Editing a nanobody against an N-acetyltransferase

The surface this nanobody covers lies on an N-acetyltransferase from the Bacteroidota/Chlorobiota group. It combines a stretch of β-strand, the face of a neighboring helix and the start of the target's chain, with hydrophobic side chains in the middle and charged ones around the rim.

Target sequence: MLDVIQRLNLTIFKEQRVINTFDRDDLLMLLAYIDERPVGFKIGYRESRFVFYSAKGGVLPDHRRRGVARHLLHVMIEHARRSGYVRFAYDTFPNKHPGMTVLGLQEGFRVTRADYNTAYKDYRLRFEKKL

Starting nanobody: QVQLVESGGGLVQAGGSLRLSCAASRRILIINAMAWFRQAPGKEREFVAKIEWFDGSTTYGDSVKGRFTISRDKGKNTVYLQMDSLKPEDTAVYYCAAAVGSYRSNSAEAFDYWGQGTQVTVSS

Here is the predicted structure of the unmutated complex.
Amino acid sequence: MLDVIQRLNLTIFKEQRVINTFDRDDLLMLLAYIDERPVGFKIGYRESRFVFYSAKGGVLPDHRRRGVARHLLHVMIEHARRSGYVRFAYDTFPNKHPGMTVLGLQEGFRVTRADYNTAYKDYRLRFEKKL
Amino acid sequence: QVQLVESGGGLVQAGGSLRLSCAASRRILIINAMAWFRQAPGKEREFVAKIEWFDGSTTYGDSVKGRFTISRDKGKNTVYLQMDSLKPEDTAVYYCAAAVGSYRSNSAEAFDYWGQGTQVTVSS
């Protein structure tokens, strides 16, 4: 599973790193399949007792506009709700990844924080949704 | 919202065989594992078998190990349960289940989607 996610991540983001560590017992990893092929992933984990966090996700360029990202989001939200979390959150850099900004607003998320990230030299938005 | 549809249940004599099928009806499939559970009247739902979707690794309940085989056809989004050497105590409603997350639990709470069930009756 990890090697598939790493390959998808490299294709989608042109980066080797997926998340800081996979050594967590609270890690949720989702793979989306079309015609036996993994075409997208989403990774989340517990941020706090009440908040589930989506740390990374993406869809192969040749499979975009097919509802894969939205379906991955809905499945992760339902998992978080069933697991007892009361909020679902993610951060995005809208200048690099405008799709996650659009999807979040369309899906009823609210922007709760905006700040300049000095490590990435860009603005970061926090999106949250009550569960 | 994947729909799971079981088929292949029926009446069979002790010592006989049946093959159950469960089809997942979704073009975009988000899945980590599929499993079979069973429930006899007045009893709690019992884990039967699980298959990991990515690598095909299998796990069996103690009461069916060596007699039942779970398999999958990824092209058809289908799992199968081959049931051999059937006993009257295997009589139950058999449920197909799917999990989206990586769980090490074989309890029913670890599974997110459920079929409506198919009856298996083993006569003596």

Residues are numbered sequentially along each chain, with no antibody numbering scheme. Every structure here is a model, and every verdict rests on a predicted interface rather than a measured affinity. Each step is compared with the baseline, the best design up to that point, beginning with the starting nanobody.

1. Q: How does W53F, in the nanobody's CDR2, fare? A: The calculation strongly disfavors it. W53 rests against the target's Y33, whereas the variant has no reliable binding pose. Phenylalanine is still aromatic, but its smaller ring may cover the tyrosine less well. The tryptophan stays.

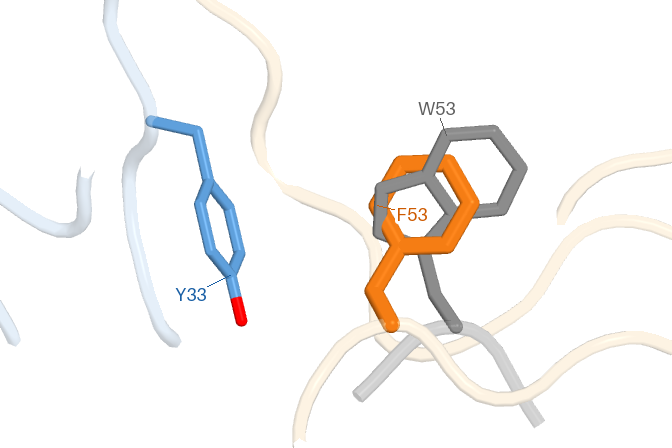
W53F beside target Y33, with the old side chain in gray, the new one in orange and target residues in blue. Here and below, any dashes link polar atoms that lie close in one sampled model; the text counts only contacts that most of the models share.

2. Q: What happens with S102N, in CDR3? A: This edit is favored by the calculation and enters the baseline. The serine has no consistent contact with the target. Asparagine hydrogen-bonds to the backbone of target L27 and M29 and also lies against M29. Its longer side chain ends in an amide that can both donate and accept hydrogen bonds, which probably suits the exposed backbone at the start of the strand.

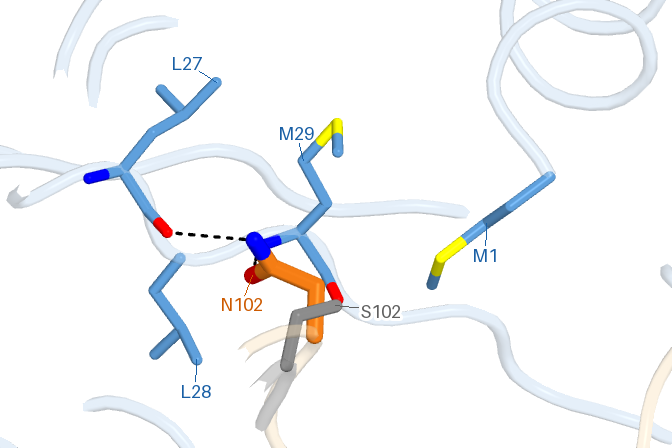
S102N with target M1, L27, L28 and M29.

3. Q: What does I30L do in CDR1? A: It is heavily disfavored, and the baseline stands. The nanobody's I30 nestles between strand and helix, among target L30, A32, H71, L72 and V75. With leucine, the model cannot place the binder with confidence. The two side chains have the same size but branch at different points, so this pocket seems to select for shape as well as hydrophobicity.

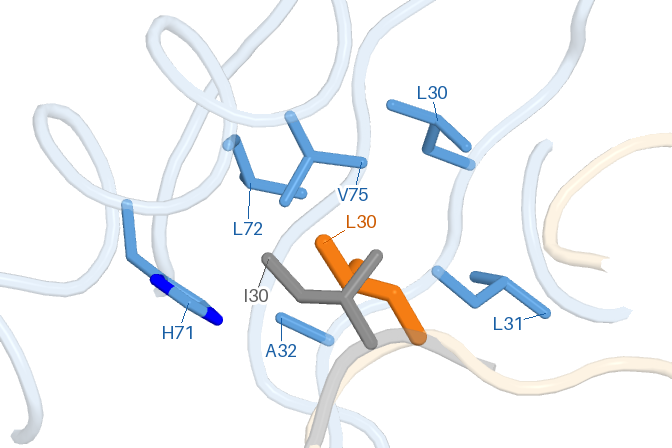
I30L with target L30, L31, A32, H71, L72 and V75.

4. Q: What follows from F54K, in CDR2? A: The calculation favors it, so K54 is carried forward. In the outgoing baseline, phenylalanine leans on target M1. Lysine instead forms a salt bridge with target D3 and lies along V4, while the binder's N102 gains a contact with target L28. A hydrocarbon stem with a charged tip plausibly suits a spot where nonpolar and acidic residues sit side by side.

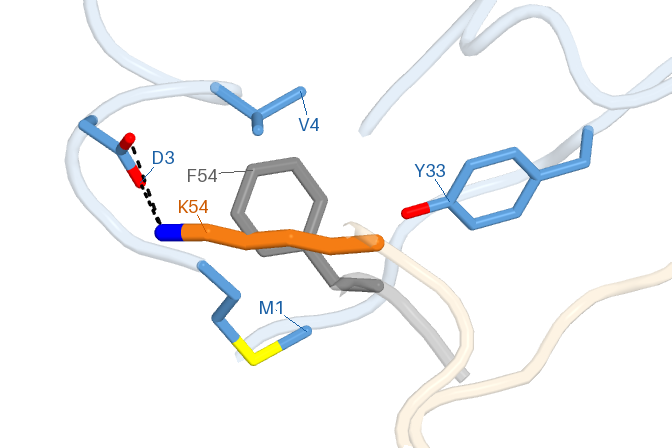
F54K with target M1, D3, V4 and Y33.

5. Q: How is L29K, in CDR1, received? A: It is strongly disfavored by the calculation, and leucine remains. The binder's L29 makes a backbone-to-backbone hydrogen bond with target Y33, but the variant yields no trustworthy pose. Lysine has the same backbone atoms, so that bond alone does not explain the result. The side chain may help set the loop's shape.

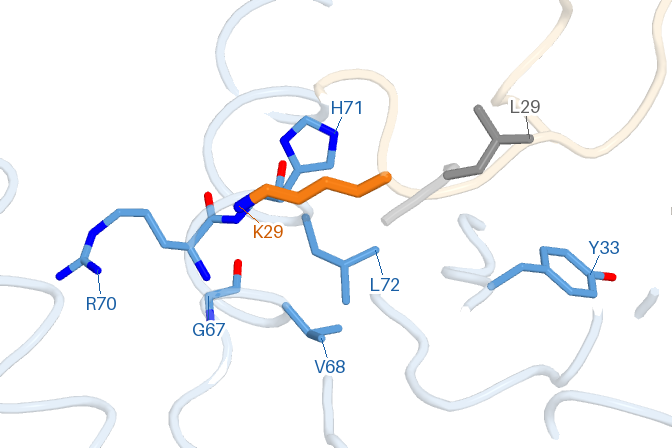
L29K laid onto the earlier design's pose, with target Y33, G67, V68, R70, H71 and L72.

6. Q: What comes of N32D, also in CDR1? A: The calculation disfavors it by a wide margin, leaving the baseline as it is. N32 sits against target M1, and with aspartate the placement of the binder becomes uncertain. The edit keeps nearly the same shape but removes a hydrogen-bond donor and adds a negative charge, which may be costly beside a nonpolar methionine.

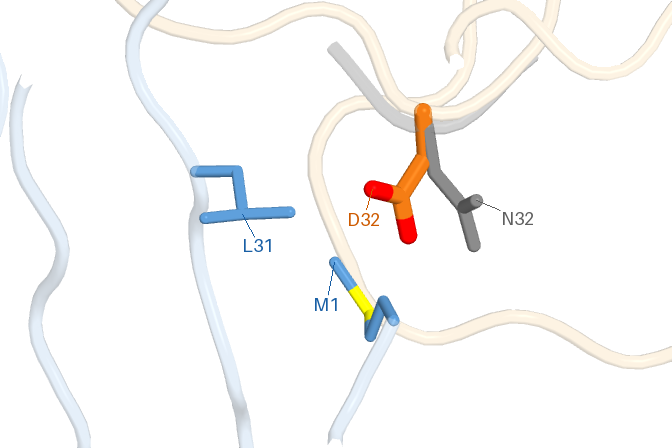
N32D laid onto the earlier design's pose, with target M1 and L31.

7. Q: Where does R104L, in CDR3, leave the design? A: The variant is sharply disfavored, and arginine is kept. Neither side chain touches the target consistently, so the contacts offer no explanation. An effect on the conformation of CDR3 is one possibility.

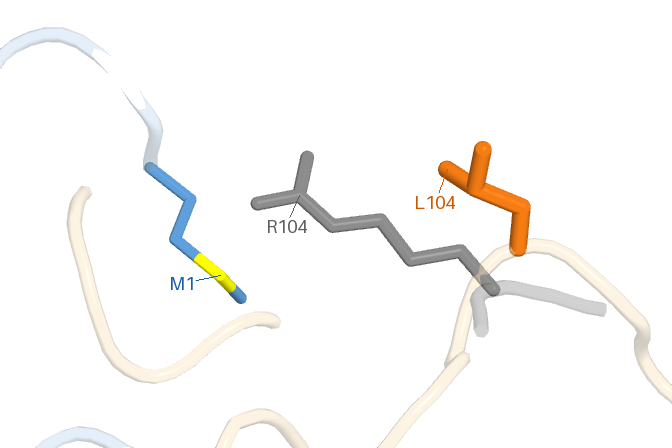
R104L with target M1.

8. Q: What about L29F, in CDR1? A: The calculation strongly disfavors it, and nothing is carried forward. Where leucine's backbone pairs with target Y33, phenylalanine leaves no dependable pose to inspect. Taken with step 5, this suggests that being hydrophobic is not enough at this position.

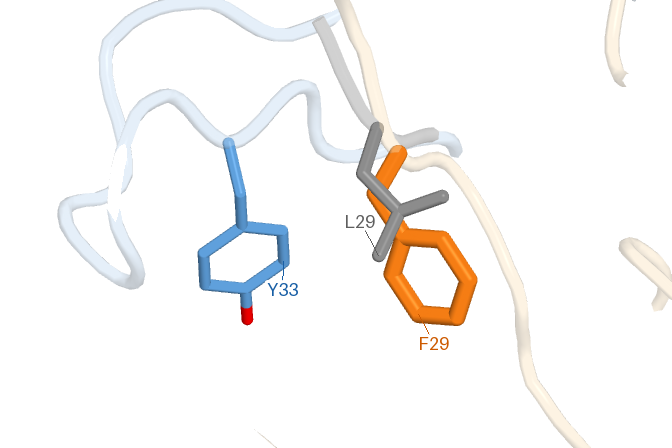
L29F with target Y33.

9. Q: How do L29I/Y103D, in CDR1 and CDR3, do together? A: The pair is heavily disfavored, and both edits are dropped. In the baseline, the binder's L29 has its backbone bond to target Y33 and Y103 has no stable target contact. The variant cannot be positioned reliably. The result echoes the other edits at position 29, but neither change is tested alone, so either could be responsible.

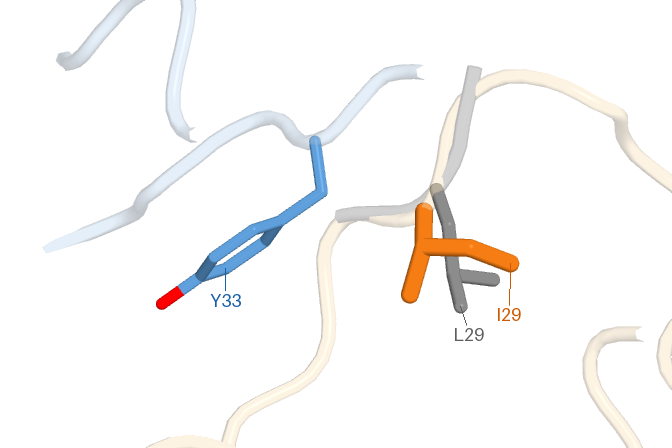
L29I with target Y33.

10. Q: What is the effect of Y113R, at the end of CDR3? A: The calculation is essentially indifferent, and the baseline keeps its tyrosine. Y113 hydrogen-bonds to target E78. Arginine makes a salt bridge there instead, but brings its positive charge close to target R82, and the binder's N102 loses its contact with target L28. Gain and cost may roughly cancel on this mixed-charge part of the helix.

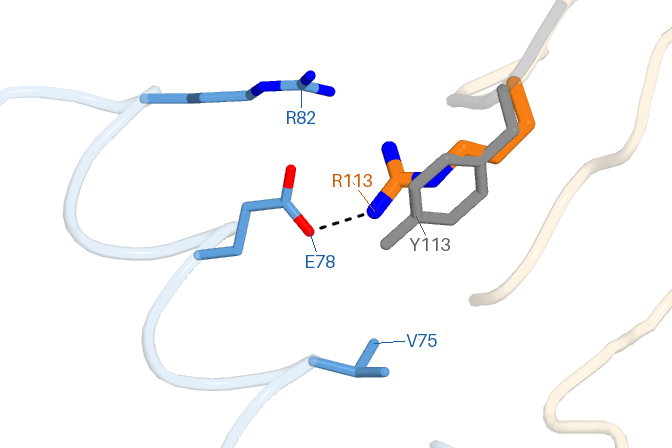
Y113R with target V75, E78 and R82.

11. Q: What results from K54L/V100S, in CDR2 and CDR3? A: The combination is favored by the calculation and becomes the baseline. Position 54 trades the salt bridge with target D3 for a nonpolar seat on M1, V4 and Y33. Position 100 gives up valine's contact with target L30, and serine hydrogen-bonds to target H79, as the binder's D112 now does too. Meanwhile, the hydrogen bonds from the binder's G75 backbone to target E36 and from Y113 to target E78 disappear. Leucine seems suited to its hydrophobic neighbors and serine to the histidine, but the credit cannot be divided between them.

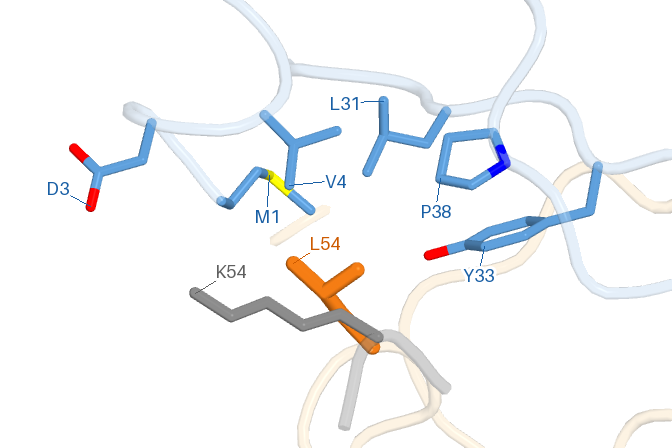
K54L with target M1, D3, V4, L31, Y33 and P38.

12. Q: How does W53F, in CDR2, fare on this baseline? A: It is disfavored by the calculation, and W53 is retained. This time phenylalanine keeps the contact with target Y33, but other contacts shift. The binder's R27 and N32 gain hydrogen bonds to the backbone of target R66 and M29, respectively, and I28 meets target G67. However, the binder's I31 loses both its backbone pairing with target L31 and its contact with Y33, and K74 leaves target E36. The larger ring may help hold CDR1 against the strand, which would also fit step 1.

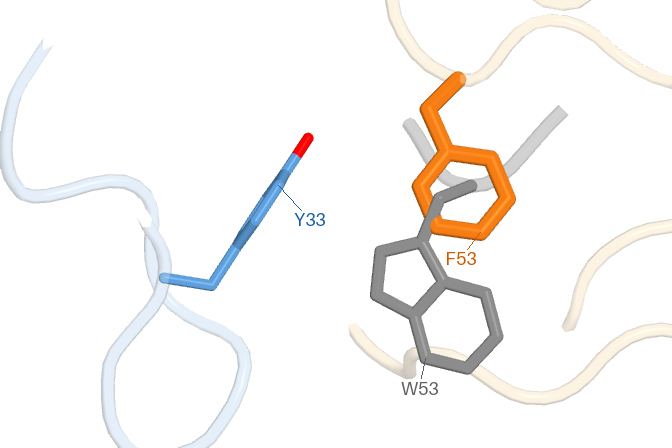
W53F with target Y33.

13. Q: What does A33L bring to CDR1? A: The calculation disfavors it, so alanine stays. Neither residue has a lasting contact with the target. Even so, the binder's I31 again loses its hold on target L31 and Y33, and S100 loses its hydrogen bond to target H79. The extra bulk probably acts indirectly, by nudging the binding loops.

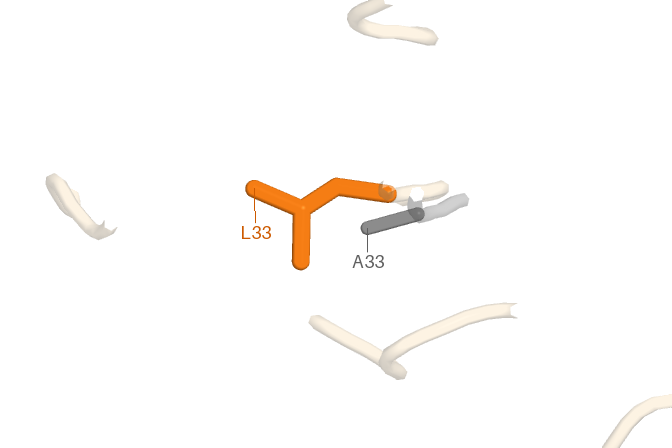
A33L, with no target residue close enough to be drawn.

14. Q: What happens under R26L/G101L, in CDR1 and CDR3? A: These edits together are strongly disfavored, and neither is adopted. R26 lies against target H71 and hydrogen-bonds to it, while G101 only grazes target L28, M29, L30 and H79. The variant has no convincing pose. Leucine cannot supply arginine's side-chain hydrogen bond and may be too large for the glycine's place, but the two effects cannot be separated.

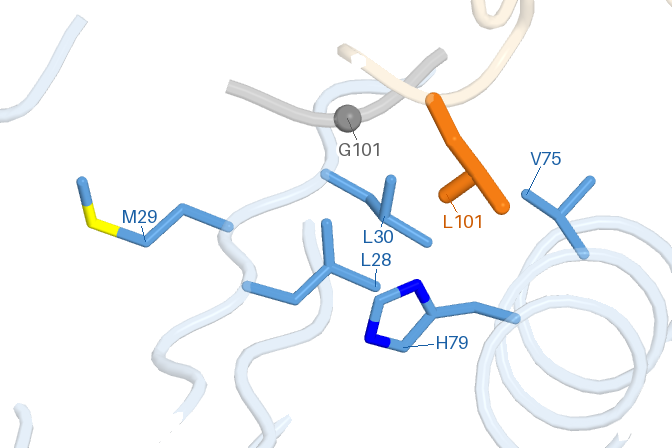
G101L with target L28, M29, L30, V75 and H79.

15. Q: How does I30M, in CDR1, turn out? A: The calculation disfavors it heavily, and isoleucine remains. I30 fills the pocket formed by target L30, A32, H71, L72 and V75, whereas methionine leaves the binder's position unresolved. Like leucine in step 3, methionine is hydrophobic but lacks a branch next to the backbone, a feature this site appears to prefer.

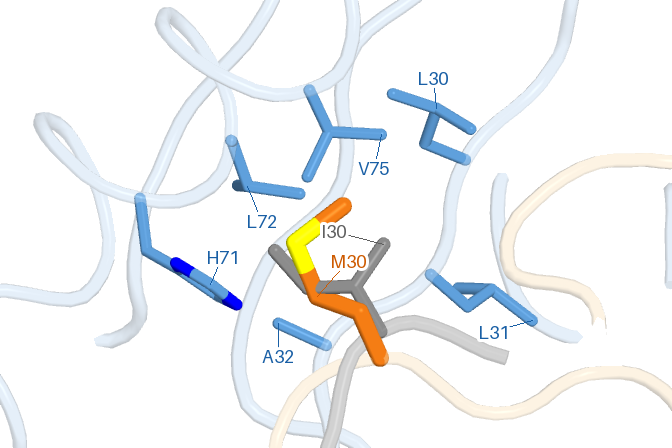
I30M with target L30, L31, A32, H71, L72 and V75.

The best design overall is the baseline from step 11, which differs from the start by F54L/V100S/S102N. The calculation favors it over the starting nanobody by a large margin, and its interface is predicted with confidence.

Final nanobody: QVQLVESGGGLVQAGGSLRLSCAASRRILIINAMAWFRQAPGKEREFVAKIEWLDGSTTYGDSVKGRFTISRDKGKNTVYLQMDSLKPEDTAVYYCAAASGNYRSNSAEAFDYWGQGTQVTVSS

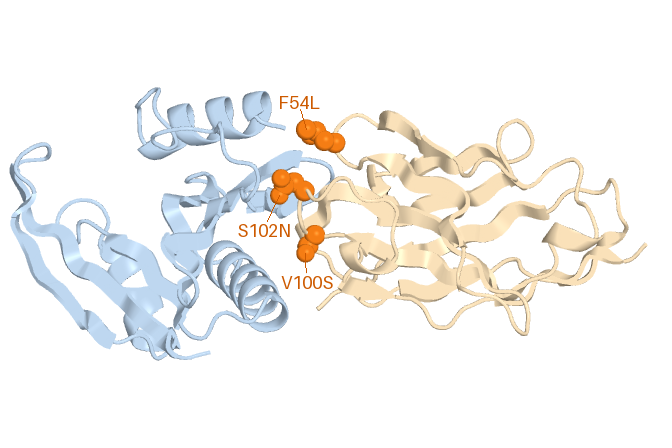
The whole final complex, with the target in pale blue, the binder in pale orange and the side chains that differ from the start as orange spheres.

For this target, the predictions favor a CDR1 that follows the strand closely. The binder's L29 and I31 pair their backbones with target Y33 and L31, I30 fills the pocket between strand and helix, and I28 covers target I34 and V68. In CDR2, they favor tryptophan at position 53 against target Y33. Position 54 can use lysine to reach target D3, or leucine, tested alongside S100, to cover M1, V4 and Y33. CDR3 supplies polar partners: N102 for the backbone of target L27 and M29, S100 and D112 for H79, and D112 again for R82.

The predictions argue against replacing the binder's L29, I30 or W53, even with the hydrophobic relatives tried here, and against a negative charge at position 32. They also disfavor leucine at positions 33 and 104, although neither has a regular contact with the target. A new salt bridge that places a like charge nearby, as at position 113, brings no predicted gain.